# Antibody Fv design against a Bauldia A/B barrel domain

The target is a stress responsive A/B barrel domain from Bauldia. Its site is mostly helical, with adjoining loops, and mixes acidic side chains with nonpolar patches.

Target sequence: MHTHTVFFWLKDDVDESGSEAFWKGLDLLTREPHVRDRRIGKPAATSRDVVDSTYACAIVLRFDDLSDHDAYQVSDEHQAFLDACLGMISRVQVYDVAETD

Starting Fv: VH: EVQLVESGGGLVQPGGSLRLSCAASGFNISYSSIHWVRQAPGKGLEWVASINPFVGITSYADSVKGRFTISADTSKNTAYLQMNSLRAEDTAVYYCARSRGDGIVGAGGIAYWGQGTLVTVSS VL: DIQMTQSPSSLSASVGDRVTITCRASQSIGNYLAWYQQKPGKAPKLLIYSASYLQSGVPSRFSGSRSGTDFTLTISSLQPEDFATYYCQQYDGSRGTATFGQGTKVEIK

Backbone model:
């Protein structure tokens, strides 16, 4: 299993309609056929010094293997998401995790 | 091969309406931003409108807001520009165009262009 | 809308010359700027995207650069086929809108 976790920060001047399009874009992106399991959300209401809650949106995607993750990255859905939404993003942080068993 | 073919141009009187079509082939418009760009005779390029069918977002230049409507019919792989309340200054060649769609899109690179259709607004 | 000020409006040059065309954005647009070439009676052709990336099939004598809100298209050694009109175009990713510069006509001296 390969777990792909992404945190998104949006530009300050993105308005409510842009934000709605971004969330719709995430929903459509994460339905890409290679995605085995998806979680989409916003910062939880937790507070400790080690908790970074400055992001706007997060996705957690699971793939059967790295090959499926790589196919997702070049998919039509992924390209369409970038075309629609990349211009609204000010920062991205990615964590890729190879599951241990 | 990516192709875009505009149609529906012609002569129309001021205050009239016209609908332009952009038939796409070689790609699925559901996954690409489609743009309309116009050029008045002897003048520069003017971006008019765009649609991203993936998320259903439309955008317009201030000069056409409220008068023009961009839309897409993904089942026909075709985009449209409905132009209402036409004015003499809307006279131009209208190009349909597609974003690059691979890699860093949204940077405004419009890589694929049709050959244009002429709209003349004259009494 | 973000305004793009393109300069010069025209220039005359000889084959082999180095040509520089500038666009200034009215506010920050990051690297969301593209350059186009257009010949009479033809659709525009994308040359440069993301300020500095060369579109496939475009000769390497074309290059783009950015300094703040100032963007430059450079043709290192002008060729006969490069006599055309050039446009910059910005993209406002937050609003999904675009604006072209006024154009620069490059003519044979």
């Amino acid at each position: 299993m390969h777990t792909h976790t992404v945190f998104f920060w949006l530009k300050d001047d993105v308005d409510e309609s842009g934000s709605e399009a971004f969330w719709k874009g995430l929903d459509l992106l994460t339905r890409e056929p290679h995605v085995r399991d998806r979680r989409i959300g916003k910062p939880a209401a937790t507070s400790r010094d080690v908790v970074d809650s400055t992001y706007a949106c997060a996705i957690v995607l699971r793939f059967d293997d790295l090959s499926d993750h790589d196919a997702y990255q070049v998919s039509d859905e992924h390209q369409a998401f970038l075309d629609a939404c990349l211009g609204m993003i000010s920062r991205v942080q990615v964590y890729d995790v190879a599951e241990t068993d | 091969e990516v192709q875009l073919v505009e149609s529906g141009g012609g002569l129309v009187q001021p205050g009239g309406s016209l609908r332009l079509s952009c038939a796409a082939s070689g790609f699925n418009i559901s996954y690409s931003s489609i743009h309309w760009v116009r050029q008045a005779p002897g003048k520069g390029l003017e971006w008019v409108a765009s649609i991203n069918p993936f998320v259903g977002i439309t955008s317009y230049a201030d000069s056409v807001k409220g008068r023009f409507t961009i839309s897409a019919d993904t089942s026909k792989n075709t985009a449209y520009l409905q132009m209402n309340s036409l004015r003499a200054e809307d006279t131009a060649v209208y190009y349909c165009a597609r974003s690059r769609g691979d890699g860093i899109v949204g940077a405004g690179g419009i890589a694929y262009w049709g050959q244009g259709t002429l709209v003349t607004v004259s009494s | 809308d973000i305004q793009m000020t393109q300069s010069p409006s025209s220039l005359s040059a000889s084959v082999g010359d180095r040509v520089t065309i500038t666009c200034r954005a009215s506010q920050s647009i990051g690297n969301y700027l593209a350059w186009y070439q257009q010949k009479p009676g033809k659709a525009p052709k994308l040359l440069i995207y993301s300020a500095s990336y060369l579109q496939s099939g475009v000769p390497s004598r074309f290059s783009g650069s950015r300094s703040g809100t100032d963007f430059t298209l450079t043709i290192s050694s002008l060729q006969p086929e490069d006599f055309a009109t050039y446009y910059c175009q910005q993209y406002d990713g937050s609003r999904g809108t675009a604006t072209f510069g006024q154009g620069t006509k490059v003519e044979i001296k």

All structures and binding effects described here are computed, not measured. Binder residues carry H: (heavy chain) or L: (light chain), and target residues have no prefix. Numbering is sequential along each chain.

In the starting design, H:S33, H:N52 and H:S99 hydrogen-bond to D83. H:F54 lies against L28, E77, A80 and F81, while H:Y31 covers D76, E77 and A80. On the light chain, L:Y32 rests on G87 and L:S94 hydrogen-bonds to D13. Each variant is made from, and compared with, the best design so far.

## H:S99→R/H:G101→R

With H:S99→R/H:G101→R in CDR-H3, computed binding goes up. H:R99 turns the hydrogen bond to D83 into a salt bridge. Where glycine only grazed Q79, H:R101 lies against it, pairs with D76 and hydrogen-bonds to the V74 and S75 backbone. Positive charge probably suits this acidic surface. Both mutations are carried forward.

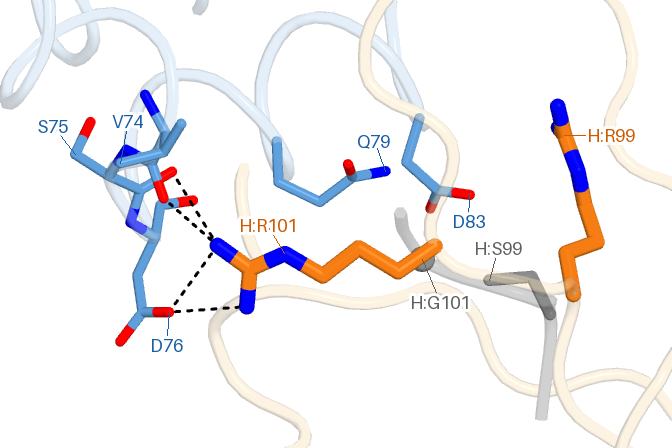
H:S99→R and H:G101→R near D76, Q79 and D83, with old side chains gray, new ones orange and target residues blue. The close-ups each come from a single predicted structure, whose polar contacts are dashed; the text follows the consensus of the predictions, so the two can differ.

## H:R99→S/H:R101→P/H:D102→Y

Computed binding goes down with H:R99→S/H:R101→P/H:D102→Y. The salt bridges to D83 and D76 disappear, and H:Y102 merely keeps the existing backbone hydrogen bond to Q79. Losing the arginines is the likely cost.

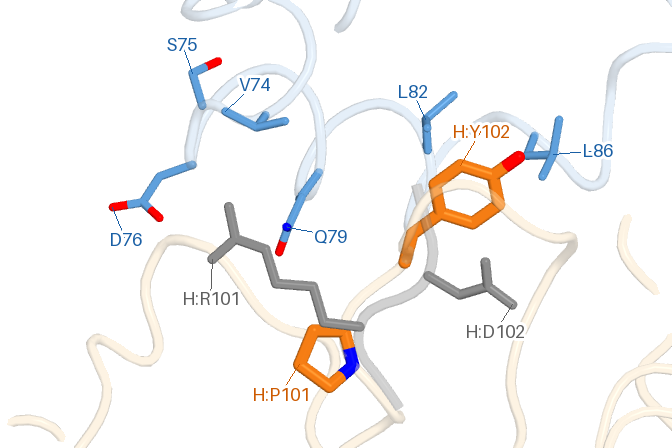
H:R101→P and H:D102→Y beside D76, Q79 and L82.

## H:V55→P/H:V105→A/L:Y32→R

H:V55→P/H:V105→A/L:Y32→R sends computed binding sharply down. Previously H:V55 touched A21 and A84, H:V105 skimmed L86, and L:Y32 met G87 and the L86 backbone. The variant cannot be placed reliably on the target, so its contacts offer no explanation.

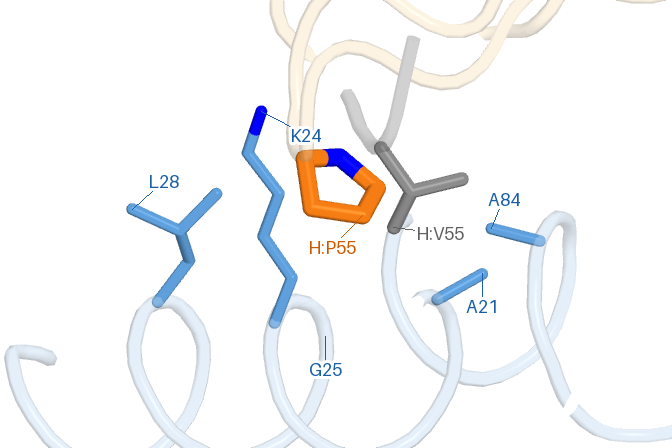
H:V55→P among A21, K24, L28 and A84.

## H:I57→L/H:D102→Q

For H:I57→L/H:D102→Q, computed binding goes up. In CDR-H2, leucine touches A21 as isoleucine did. H:Q102 keeps the backbone hydrogen bond to Q79 and adds contact with L82 and D83; removing a negative charge near D83 plausibly helps. The gain comes even though H:R101 loses its D76 salt bridge and S75 hydrogen bond. Both mutations are kept.

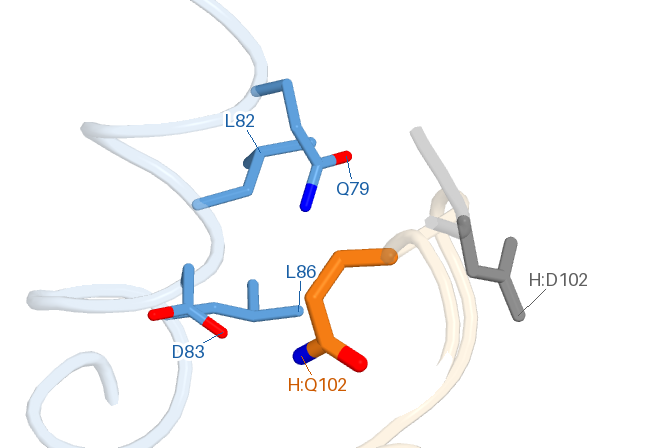
H:D102→Q beside Q79, L82, D83 and L86.

## H:R99→S/H:R101→Y

Computed binding goes far down with H:R99→S/H:R101→Y. Serine still hydrogen-bonds to D83 but cannot pair with its charge. Tyrosine loses the V74 backbone bond and only brushes Q79. This suggests that neutral polar groups are poor substitutes for this arginine pair.

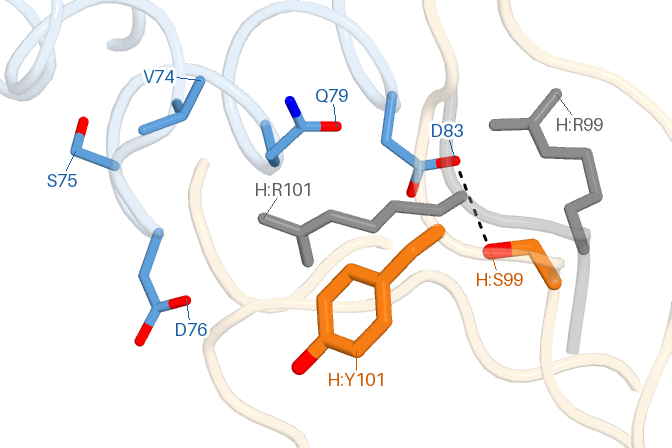
H:R99→S and H:R101→Y with V74, Q79 and D83.

## H:N52→Y/H:R99→H

With H:N52→Y/H:R99→H, computed binding goes down. H:Y52 leans on D83 and A84 without asparagine's hydrogen bond, and the shorter H:H99 makes no lasting contact. H:S33 also loses its bonds to D83, so the likely cause is the collapse of the polar network around that aspartate.

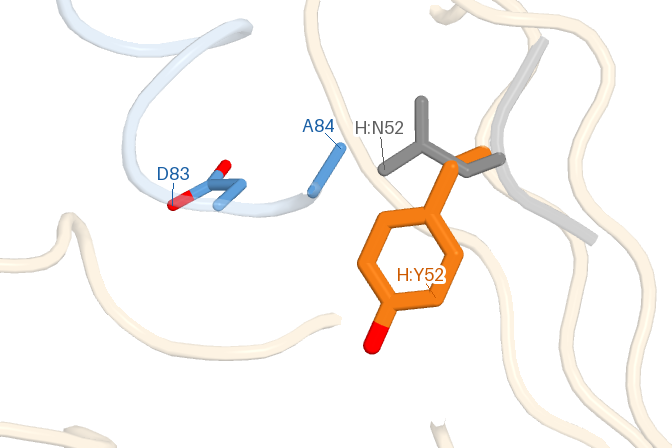
H:N52→Y next to D83 and A84.

## H:F54→V/H:L57→F/L:Y32→R

H:F54→V/H:L57→F/L:Y32→R takes computed binding steeply down. The smaller H:V54 keeps L28 but loses A80 and F81, while L:R32 leaves G87 and sits near the similarly charged K11. H:F57 adds M88, and CDR-L3 gains salt bridges to K11 and D15, but these apparently cannot offset the lost packing and possible repulsion.

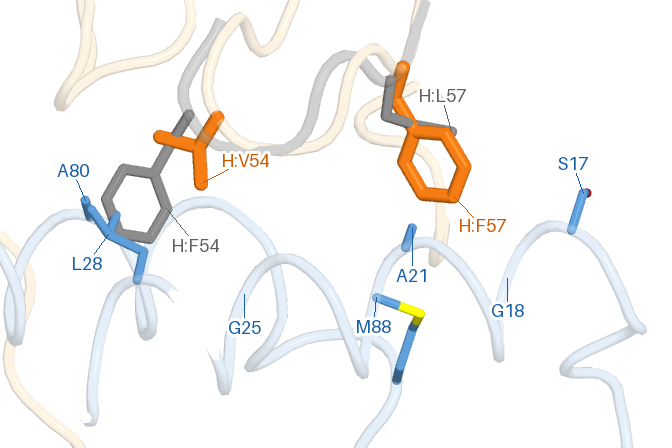
H:F54→V and H:L57→F with A21, L28, A80 and M88.

## L:G93→A/L:S94→F

In CDR-L3, L:G93→A/L:S94→F brings computed binding down. L:F94 trades serine's D13 hydrogen bond and V14 contact for packing against G18, G87 and M88. L:A93 stays peripheral, and L:Y32 loses G87. The new nonpolar contact seems worth less than what it displaces.

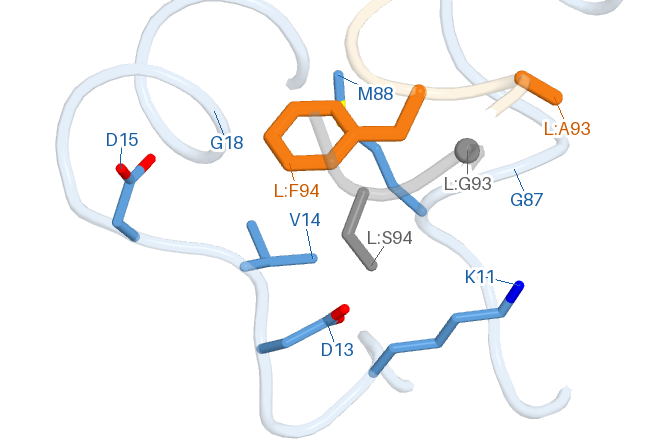
L:G93→A and L:S94→F near D13, V14, G87 and M88.

## H:R101→Y/L:G93→D

Computed binding goes down sharply for H:R101→Y/L:G93→D. Tyrosine spreads across Q79, L82, D83 and L86 but gives up the V74 backbone bond. L:D93 settles against G87, while L:Y32 and L:S94 lose packing. Both mutations make the binder more negative, which may matter on an acidic site.

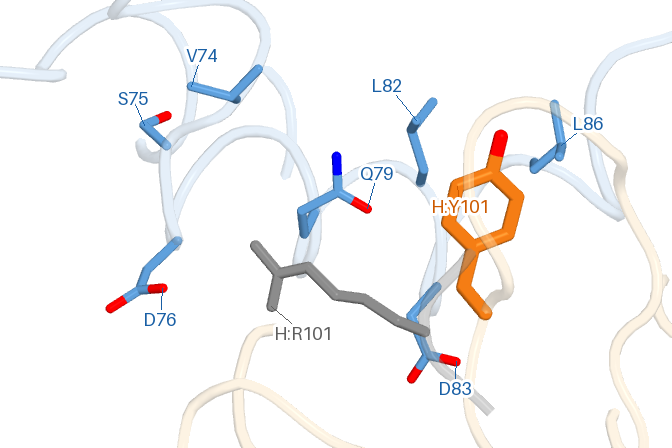
H:R101→Y with V74, Q79, L82, D83 and L86.

## H:N52→A/H:R99→E/L:G93→R

With H:N52→A/H:R99→E/L:G93→R, computed binding goes far down, and no dependable complex is predicted. Alanine cannot make asparagine's hydrogen bond to D83, and glutamate would repel the aspartate that H:R99 paired with. That is a plausible cause, although the role of L:R93 is unknown.

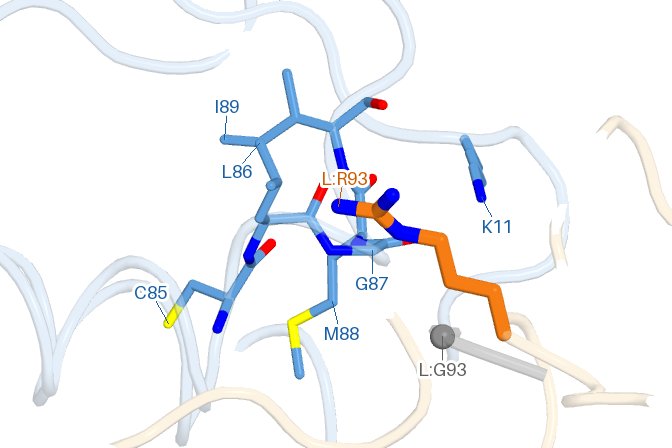
L:G93→R laid onto the earlier design's pose, near K11, G87 and M88.

## H:F54→A/L:Y32→H

H:F54→A/L:Y32→H moves computed binding down. Alanine scarcely reaches L28 and A80 and loses F81, while histidine gives up G87 for a glancing approach to K11. Both smaller side chains probably leave useful surface uncovered.

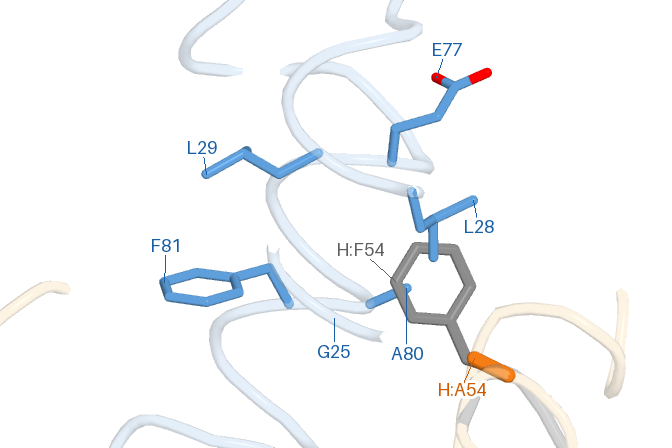
H:F54→A facing L28, A80 and F81.

## H:L57→A/H:R99→G

Computed binding goes down with H:L57→A/H:R99→G. Leucine's contact with A21 and arginine's bonds to D83 vanish, and neither replacement engages the target steadily. Either loss could account for the drop.

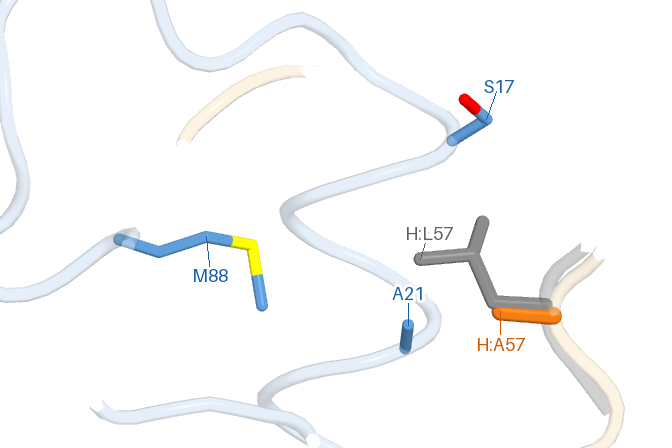
H:L57→A near S17, A21 and M88.

## H:S33→R/H:V55→F

For H:S33→R/H:V55→F, computed binding goes down steeply, and the binder's placement becomes uncertain. H:S33 in CDR-H1 had hydrogen-bonded to D83, and H:V55 had fitted against A21 and A84. The larger replacements may crowd the interface, even though arginine's charge complements D83.

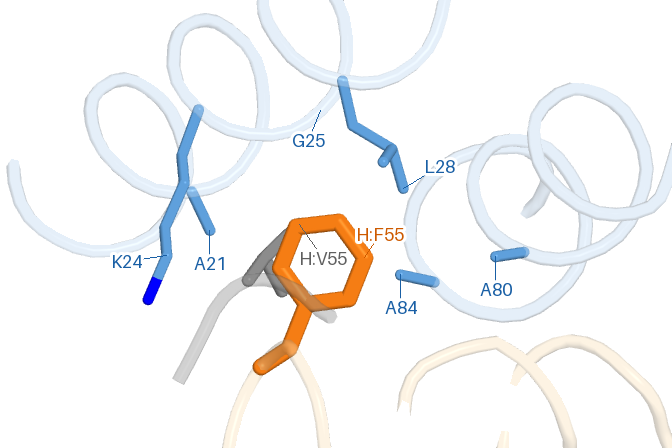
H:V55→F among A21, K24, L28 and A84.

## L:G30→D/L:G96→F/L:A98→F

With L:G30→D/L:G96→F/L:A98→F, computed binding goes up. None of these positions had a lasting target contact. Now L:D30 in CDR-L1 forms a salt bridge with K11, the most visible candidate for the gain. L:F96 only skims D83 and L:F98 stays off the target, so any benefit from them may lie in shaping CDR-L3. Elsewhere, H:V55 exchanges A84 for K24. All three mutations are carried forward.

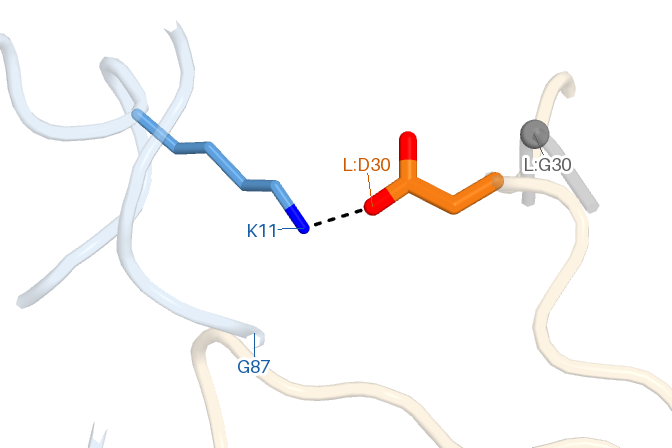
L:G30→D with K11 and G87.

## H:Q102→Y/H:I104→F/L:G93→D

H:Q102→Y/H:I104→F/L:G93→D brings computed binding down. H:Y102 swaps contact with D83 for L86, and position H:104 remains unengaged. L:D93 meets G87 as L:Y32 loses it, and the K11 salt bridge passes from L:D30 to L:D92. This light-chain rearrangement may contribute to the loss.

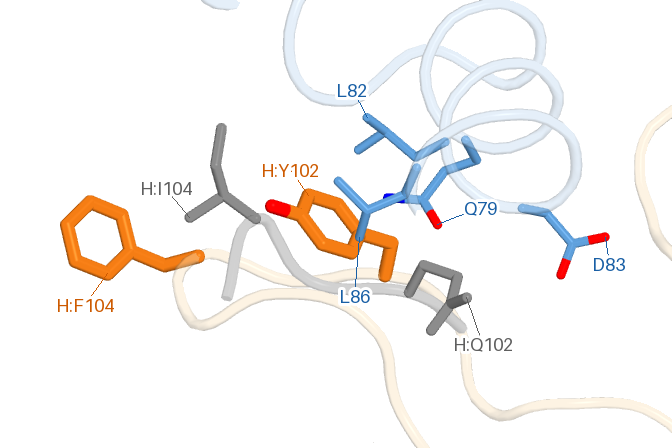
H:Q102→Y and H:I104→F with Q79, L82, D83 and L86.

## H:F54→Y/L:G93→P

Computed binding goes far down with H:F54→Y/L:G93→P. Tyrosine keeps L28 and A80 but loses E77. Proline contacts G87, while L:Y32 loses G87 and L:S94 loses V14. These modest shifts hardly explain so large a drop; a poorly accommodated hydroxyl or a strained loop might.

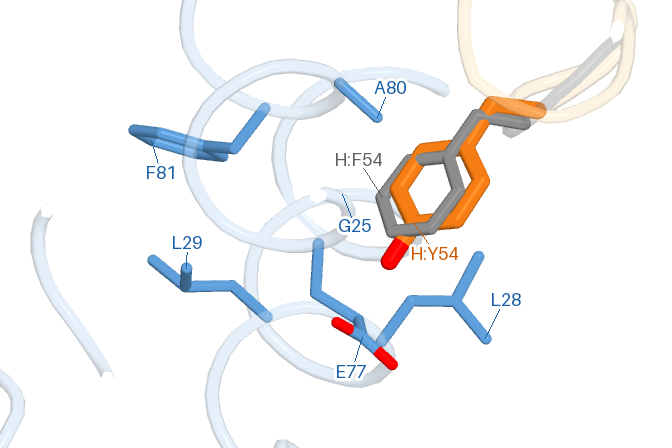
H:F54→Y beside L28, E77, A80 and F81.

## H:Y31→E/H:R99→P

With H:Y31→E/H:R99→P, computed binding goes sharply down, leaving no trustworthy bound model. Glutamate would put negative charge where tyrosine covered the acidic D76 and E77, and proline cannot keep the D83 salt bridge. Both are likely liabilities.

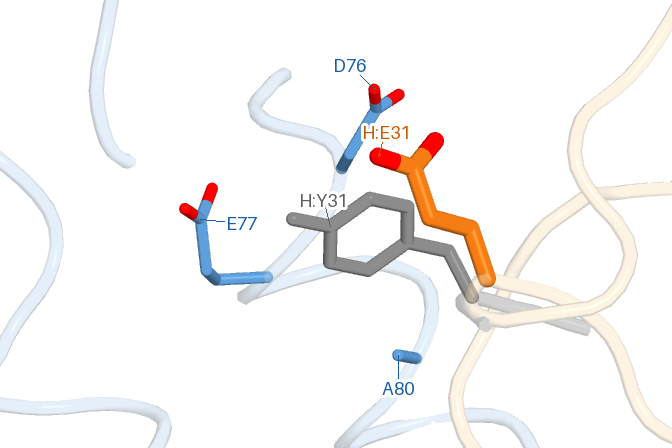
H:Y31→E laid onto the earlier design's pose, beside D76, E77 and A80.

## H:L57→F/H:R101→E/L:G93→S

H:L57→F/H:R101→E/L:G93→S sends computed binding far down. Marginal positions gain contacts: H:F57 reaches S17, and L:S93 hydrogen-bonds to the G87 backbone. However, H:E101 loses the V74 bond and most of its contact with Q79. Reversing the charge near D76 probably outweighs the additions.

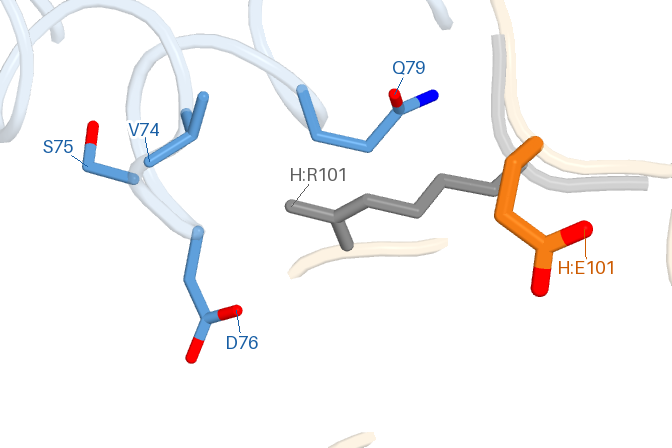
H:R101→E with V74, S75, D76 and Q79.

## The resulting design

The overall best design carries H:I57→L/H:S99→R/H:G101→R/H:D102→Q/L:G30→D/L:G96→F/L:A98→F. Its computed binding is far above that of the start, and its interface is predicted with confidence.

Final Fv: VH: EVQLVESGGGLVQPGGSLRLSCAASGFNISYSSIHWVRQAPGKGLEWVASINPFVGLTSYADSVKGRFTISADTSKNTAYLQMNSLRAEDTAVYYCARRRRQGIVGAGGIAYWGQGTLVTVSS VL: DIQMTQSPSSLSASVGDRVTITCRASQSIDNYLAWYQQKPGKAPKLLIYSASYLQSGVPSRFSGSRSGTDFTLTISSLQPEDFATYYCQQYDGSRFTFTFGQGTKVEIK

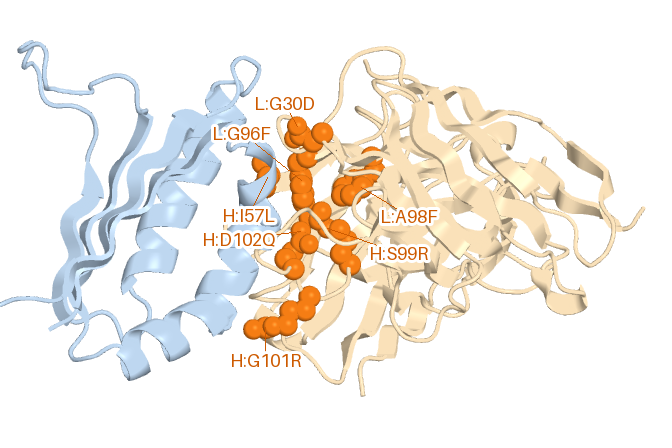
The whole final complex, with the target pale blue, the binder pale orange and side chains that differ from the start as orange spheres.

## What this target wants from a binder

The predictions favor a polar network around D83, with compact hydrogen-bonding side chains at H:33 and H:52 and arginine at H:99. Alongside it, they favor arginine at H:101, reaching V74 and Q79, and neutral glutamine at H:102. Every variant combines mutations, so these individual preferences are inferences.

For packing, the favored residues are tyrosine at H:31, phenylalanine at H:54 against L28 and A80, valine at H:55, and tyrosine at L:32 over G87. Charge preferences appear local: the acidic helix suits positive residues, whereas K11 suits aspartate at L:30. In CDR-L3, the predictions favor glycine at L:93 and serine at L:94, which bonds to D13.

Computed binding goes down in variants that remove either arginine, put acids at H:31, H:99 or H:101, add bulk at H:33, H:52 or H:55, or replace H:F54, L:Y32 or L:G93. Extra contacts elsewhere do not make up for these changes in the models.